# Minibinder mutations at a bacterial sulfurtransferase surface

The binder covered a mostly helical surface of a bacterial sulfurtransferase, where nonpolar side chains lay among charged and polar ones beside a short loop. It was a 69-residue minibinder that met this surface with its first two helices. All structures and outcomes here were predicted, and none rested on a binding measurement.

Target sequence: MITKKINQNKEKYMAGINDLIKAGAKVVDVRSPDEYGDEHFKGAINIPVDQVQNRLGDFGDKSAPIIVYCASGARSAFAARILKTAGYANVTNAGGLYDMPGF

Starting binder: SERERKAADLPFFQEQYAQNRDNPVILRMLLEEFERHREAIGDVVTDEADRRALGELGRALREQARRLQ

Co-folded model of the target and the binder:
């Protein structure tokens, strides 16, 4: 019973990310430029995690939905924490590139 | 591979510590994220030097964060 609830919550979380992307959420790849150039989610922009605090304005409106991802989820978790502390209200950590919908 | 991607988290945290060691706000956020990922990193790093580096980073983060309070 608990396992079914956890799986349903993961399915809802991933579906929510997909809906946000379809609605025009800004998708940001916080990996290195080399990683981004090799392969990335279609339509994502690259703001490497070490540049996030110096490029906050590139994320746009603080109330608009933003999705961040990286390779394993650690860099994007850190990026999301920086953004939220800076007042970005609608930031979602999607985890890794291979966790992105349809990837 | 997934193991290779997770193992790369160690140099990521090391680099961020070096770049942000004098910024108390950023360093606190880095420490919190490191502690969330530390066990998973430890599970995939098999080299003794990397295991030692992981332990050393944890100690350095906690000590520096405390020093800057």
């Amino acid at each position: 019973m608990i396992t079914k609830k956890i799986n349903q919550n993961k399915e809802k979380y991933m579906a929510g990310i997909n809906d946000l992307i379809k609605a025009g959420a800004k998708v940001v790849d916080v990996r290195s430029p080399d990683e981004y150039g090799d392969e990335h989610f279609k339509g994502a922009i690259n703001i490497p995690v070490d540049q996030v605090q110096n490029r906050l304005g590139d994320f746009g409106d603080k109330s608009a939905p933003i999705i961040v991802y990286c390779a394993s989820g650690a860099r994007s978790a850190f990026a999301a924490r920086i953004l939220k502390t800076a007042g970005y209200a609608n930031v979602t950590n999607a985890g890794g590139l291979y966790d992105m919908p349809g990837f | 591979s997934e193991r290779e991607r997770k193992a790369a988290d160690l140099p990521f945290f090391q680099e961020q510590y070096a770049q942000n060691r004098d910024n108390p706000v950023i360093l606190r956020m880095l420490l919190e994220e490191f502690e969330r990922h530390r066990e998973a990193i430890g599970d995939v790093v098999t080299d003794e030097a990397d295991r030692r580096a992981l332990g050393e980073l944890g100690r350095a983060l906690r000590e520096q964060a405390r020093r800057l309070q």

Each mutant was made from, and compared with, the incumbent, meaning the best design up to that point. All mutations were in the binder.

Mutant 1. L30->V shortened a helix 2 leucine that rested against target F78. The calculation disfavored it. Valine still touched F78, and binder M29 now reached the ring too, but the shorter branch probably covered it less well.

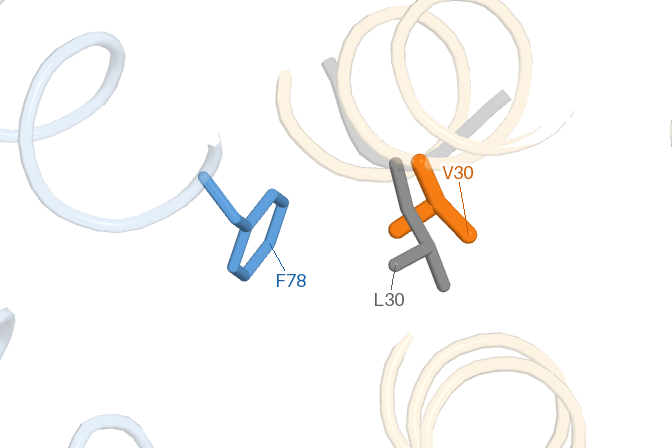
L30->V beside target F78, with the old side chain in gray, the new one in orange and the target in blue. Dashes in these pictures mark polar contacts in a single prediction; the text counts only contacts that most of the models share.

Mutant 2. H37->R replaced a helix 2 histidine in contact with target A74. It was predicted to impair binding severely. No reliable complex emerged, perhaps because a long cation fitted poorly against a target helix already carrying R75 and R81.

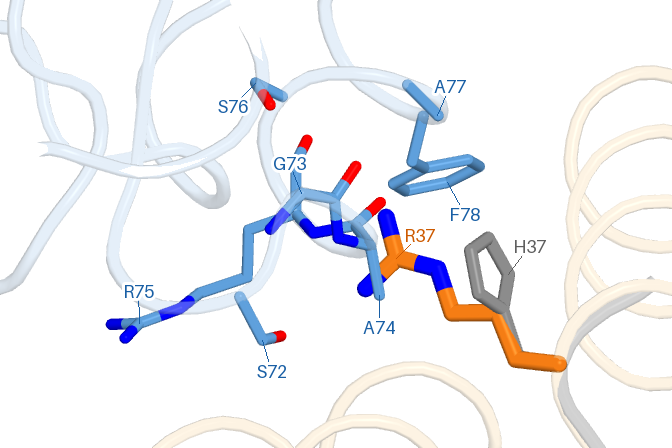
H37->R laid onto the earlier design's pose, with target residues S72 through F78.

Mutant 3. F12->W enlarged the helix 1 ring that lay against target V49, R75 and F78. This mutant was strongly disfavored. Its placement on the target was uncertain, and the space among those residues may have been too tight for an indole.

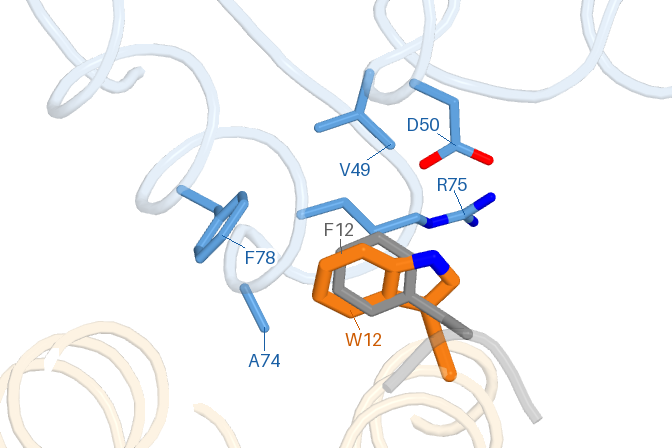
F12->W among target V49, D50, A74, R75 and F78.

Mutant 4. R5->Q put a shorter, neutral side chain on helix 1, where arginine touched target A71 and Y98. The mutation was predicted to impair binding. Glutamine kept A71 but lost Y98, which plausibly accounted for the cost.

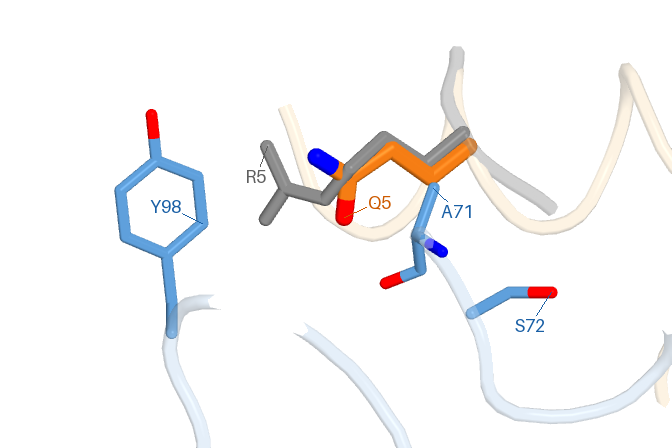
R5->Q near target A71, S72 and Y98.

Mutant 5. L30->G removed the leucine side chain that met target F78. The calculation disfavored this heavily and gave no dependable binding mode. Glycine likely left the ring partly uncovered and may also have loosened helix 2.

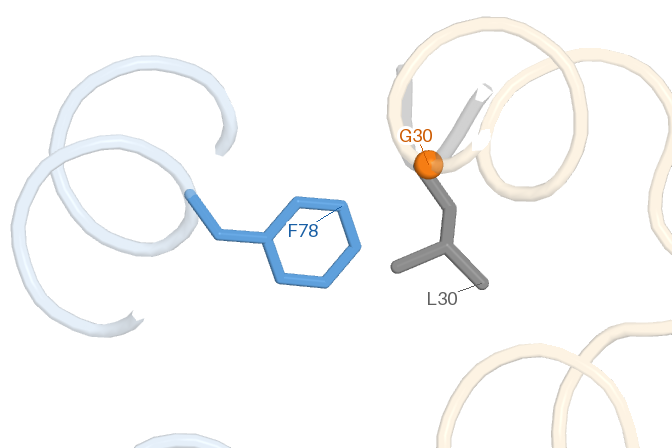
L30->G opposite target F78.

Mutant 6. E32->Y exchanged a helix 2 glutamate, salt-bridged to target R81, for an aromatic residue. Predicted binding was greatly impaired. The complex could not be modelled with confidence, but loss of the charge pair was a reasonable explanation.

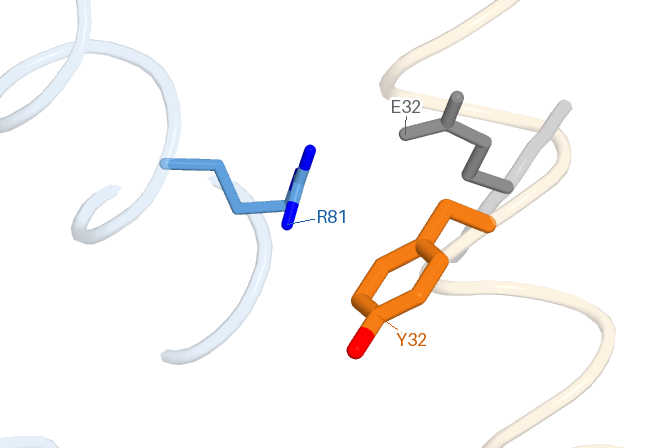
E32->Y beside target R81.

Mutant 7. L30->F offered target F78 an aromatic neighbor in place of leucine. It was strongly disfavored, leaving no trustworthy structure to inspect. Although two rings can pack well, this position probably lacked room for the second.

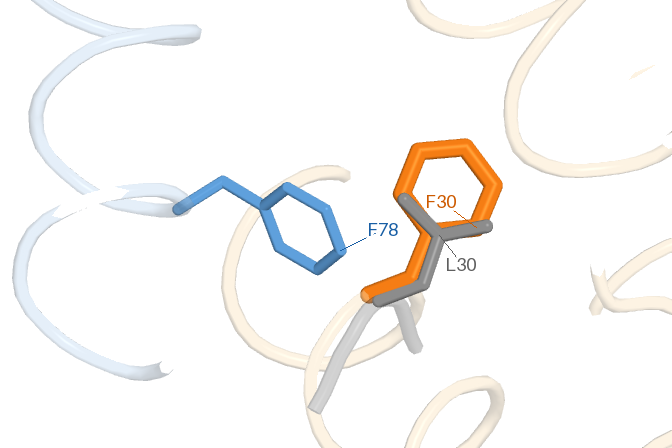
L30->F next to target F78.

Mutant 8. R5->F placed a ring where arginine lay against target A71 and Y98. A large impairment of binding was predicted. The binder found no convincing position, possibly because a rigid, bulky group could not adapt to the target loop.

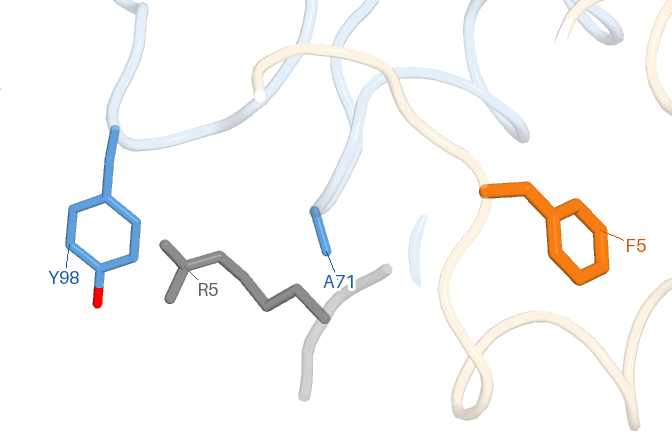
R5->F superimposed on the earlier design's pose, with target A71 and Y98.

Mutant 9. E33->Q neutralized a helix 2 glutamate that touched target A77, F78 and R81 and formed a salt bridge with that arginine. The calculation disfavored it sharply, and the bound arrangement became uncertain. Since glutamine is nearly the same size, the missing charge was the likely cause.

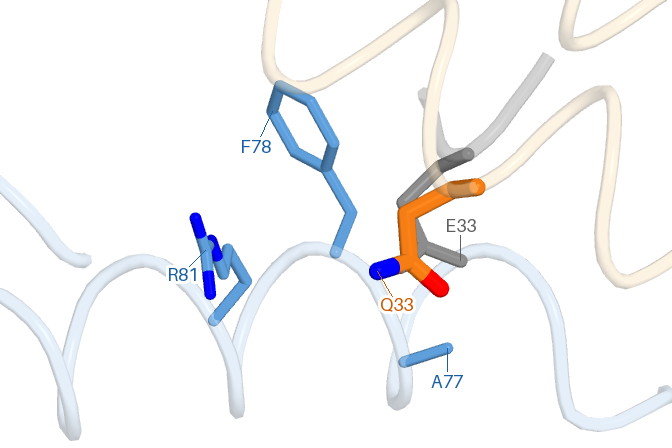
E33->Q with target A77, F78 and R81.

Mutant 10. D9->S shortened a helix 1 aspartate that hydrogen-bonded to target S72 and touched A74. This was predicted to impair binding greatly. No reliable contacts could be read, though serine may have been too short to replace the carboxylate's bond to the loop.

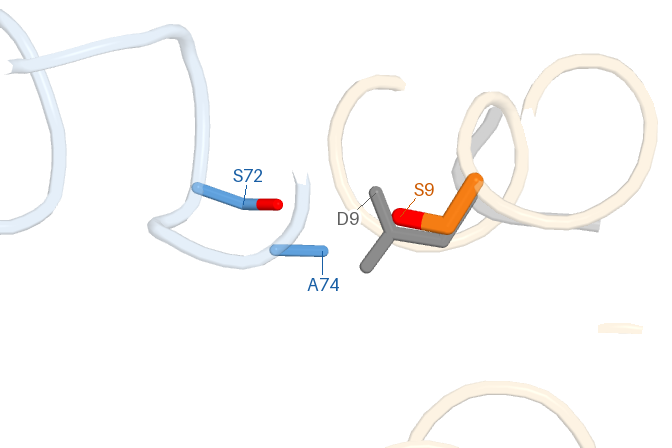
D9->S near target S72 and A74.

Mutant 11. N20->Y enlarged a helix 1 asparagine that only grazed target Q53. The calculation favored it, and it replaced the starting design as the incumbent. Tyrosine reached target F78, as did binder I26, while binder Q19 gained a hydrogen bond to the backbone of target D50. The larger side chain probably filled open space beside F78 and helped its neighbors settle.

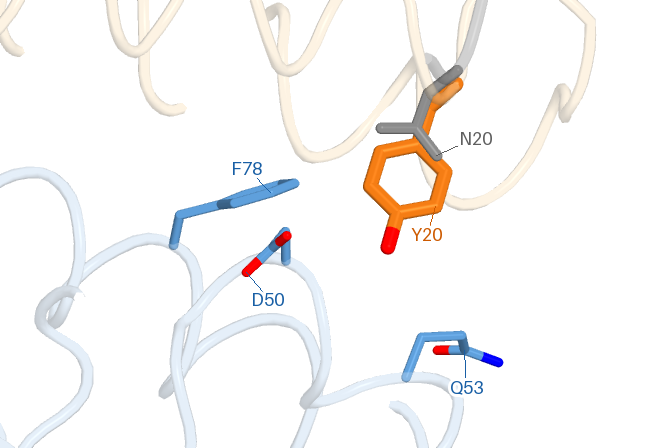
N20->Y with target D50, Q53 and F78.

Mutant 12. L30->I, made with Y20 in place, swapped the leucine on target F78 for its isomer. It was heavily disfavored and yielded no credible complex. Together with the valine, glycine and phenylalanine results, this suggested that the site depended on leucine's particular shape as well as its hydrophobicity.

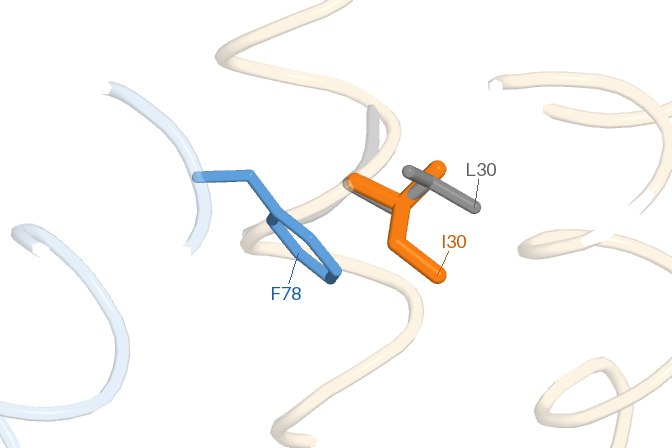
L30->I overlaid on the earlier design's pose, beside target F78.

Mutant 13. Q16->Y introduced a ring at a helix 1 glutamine that leaned on target F78. Binding was predicted to be severely impaired. The model gave no firm placement, and tyrosine may have crowded a site already flanked by binder F12 and Y20.

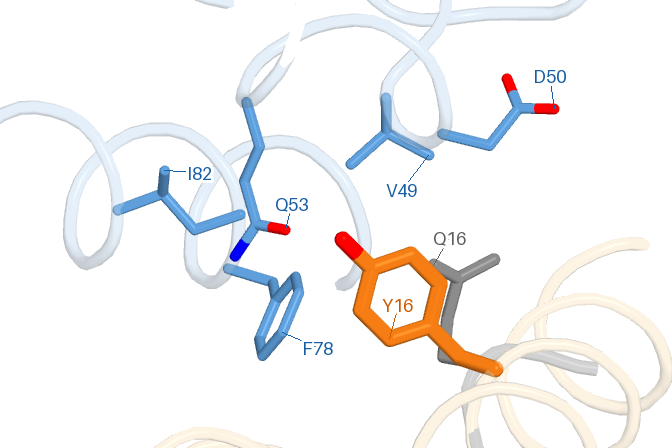
Q16->Y among target V49, D50, Q53, F78 and I82.

Mutant 14. M29->I put a branched side chain on helix 2, where methionine touched target R81, I82 and T85. The mutation was predicted to improve binding and was carried forward with Y20. Isoleucine kept R81 and traded the other two for F78, while binder I26 picked up target I82. Packing gathered around F78 was apparently worth more than the reach to T85.

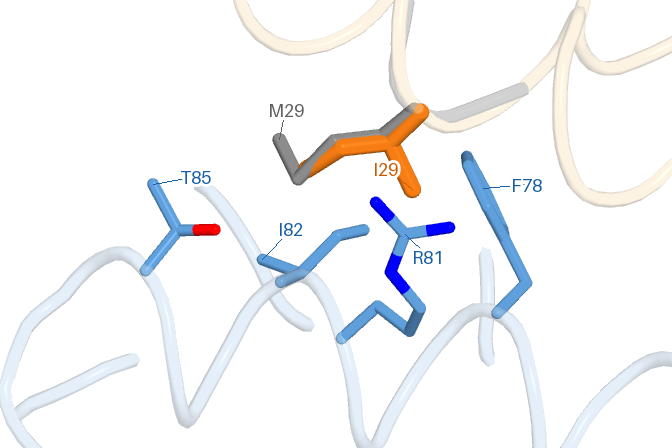
M29->I with target F78, R81, I82 and T85.

Mutant 15. R5->A trimmed an arginine that, in this incumbent, touched only target A71. Predicted binding was essentially unchanged, so arginine stayed. Alanine contacted target A71 and S72. Unlike the earlier glutamine mutant, this one had no Y98 contact to lose, which may explain the tolerance, and it avoided the bulk of phenylalanine.

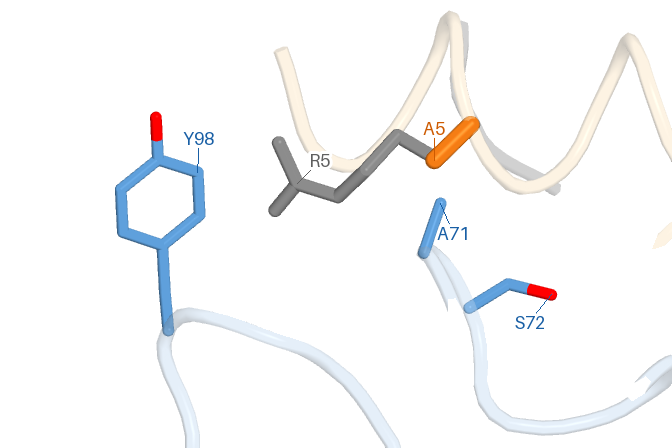
R5->A near target A71, S72 and Y98.

Mutant 16. Q16->M replaced the glutamine against target F78 with a nonpolar chain of similar length. Favored by the calculation, it joined Y20 and I29 in the incumbent. Methionine retained F78 and added contact with target D50. A slim, flexible side chain probably supplied hydrophobic packing where tyrosine had been too bulky.

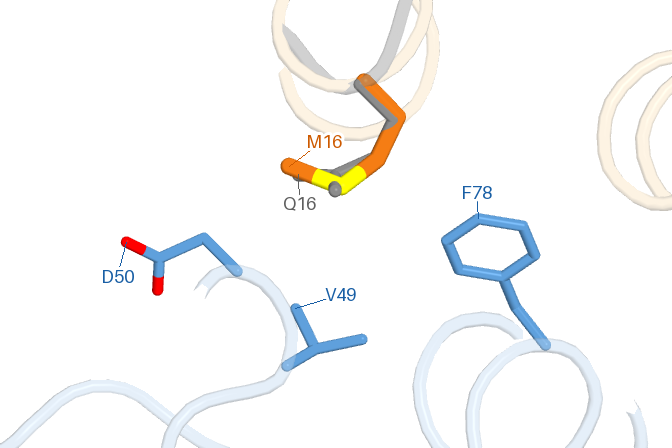
Q16->M with target V49, D50 and F78.

Mutant 17. F12->D substituted a small acid for the ring that now contacted target V49, A74, R75 and F78. The calculation strongly disfavored it. Aspartate made no lasting contact and the binder shifted, separating its R5 from target Y98, a contact the incumbent had regained, and its M16 from target D50. Any attraction to R75 seemingly could not replace the ring's packing.

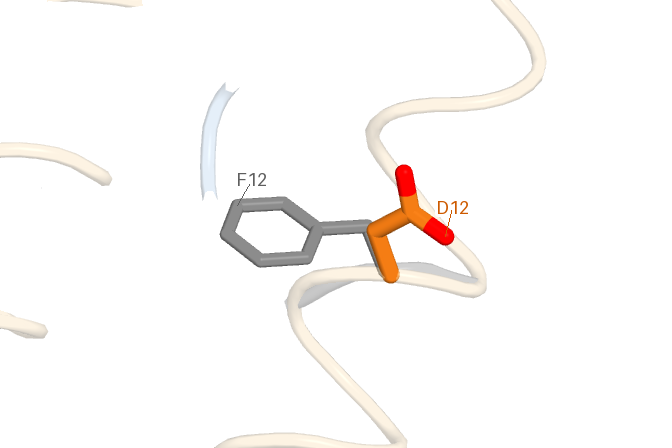
F12->D, with the old binder laid onto the new pose and no target residue close enough to draw.

The best design was mutant 16, which combined Q16->M, N20->Y and M29->I. The calculation favored it over the start by a wide margin, and its interface was predicted with confidence.

Final binder: SERERKAADLPFFQEMYAQYRDNPVILRILLEEFERHREAIGDVVTDEADRRALGELGRALREQARRLQ

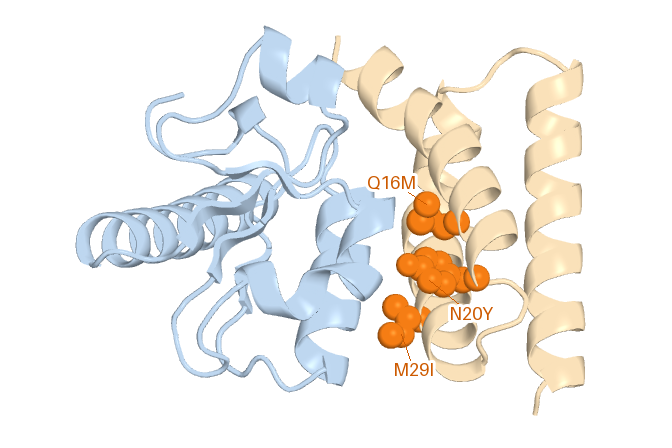
The whole final complex, with the target in pale blue, the binder in pale orange and the side chains that differ from the start as orange spheres.

The predictions favored a binder that surrounded target F78 with closely fitted, largely nonpolar side chains: F12, M16 and Y20 from helix 1, and I26, I29 and L30 from helix 2. The preferred shapes were a phenyl ring at 12, a flexible chain at 16, a large aromatic at 20, a compact branch at 29 and, among the residues tried, only leucine at 30.

Around that core, the predictions favored keeping binder acids E32 and E33 opposite target R81, binder D9 as a hydrogen-bond partner for target S72, and binder H37 against target A74. Position 5 accepted arginine or, in a later background, alanine, while glutamine and phenylalanine were disfavored in the starting one. The other changes to avoid were removing those three acids, placing a charge at 12 or arginine at 37, and putting bulkier aromatics at 12, 16 or 30.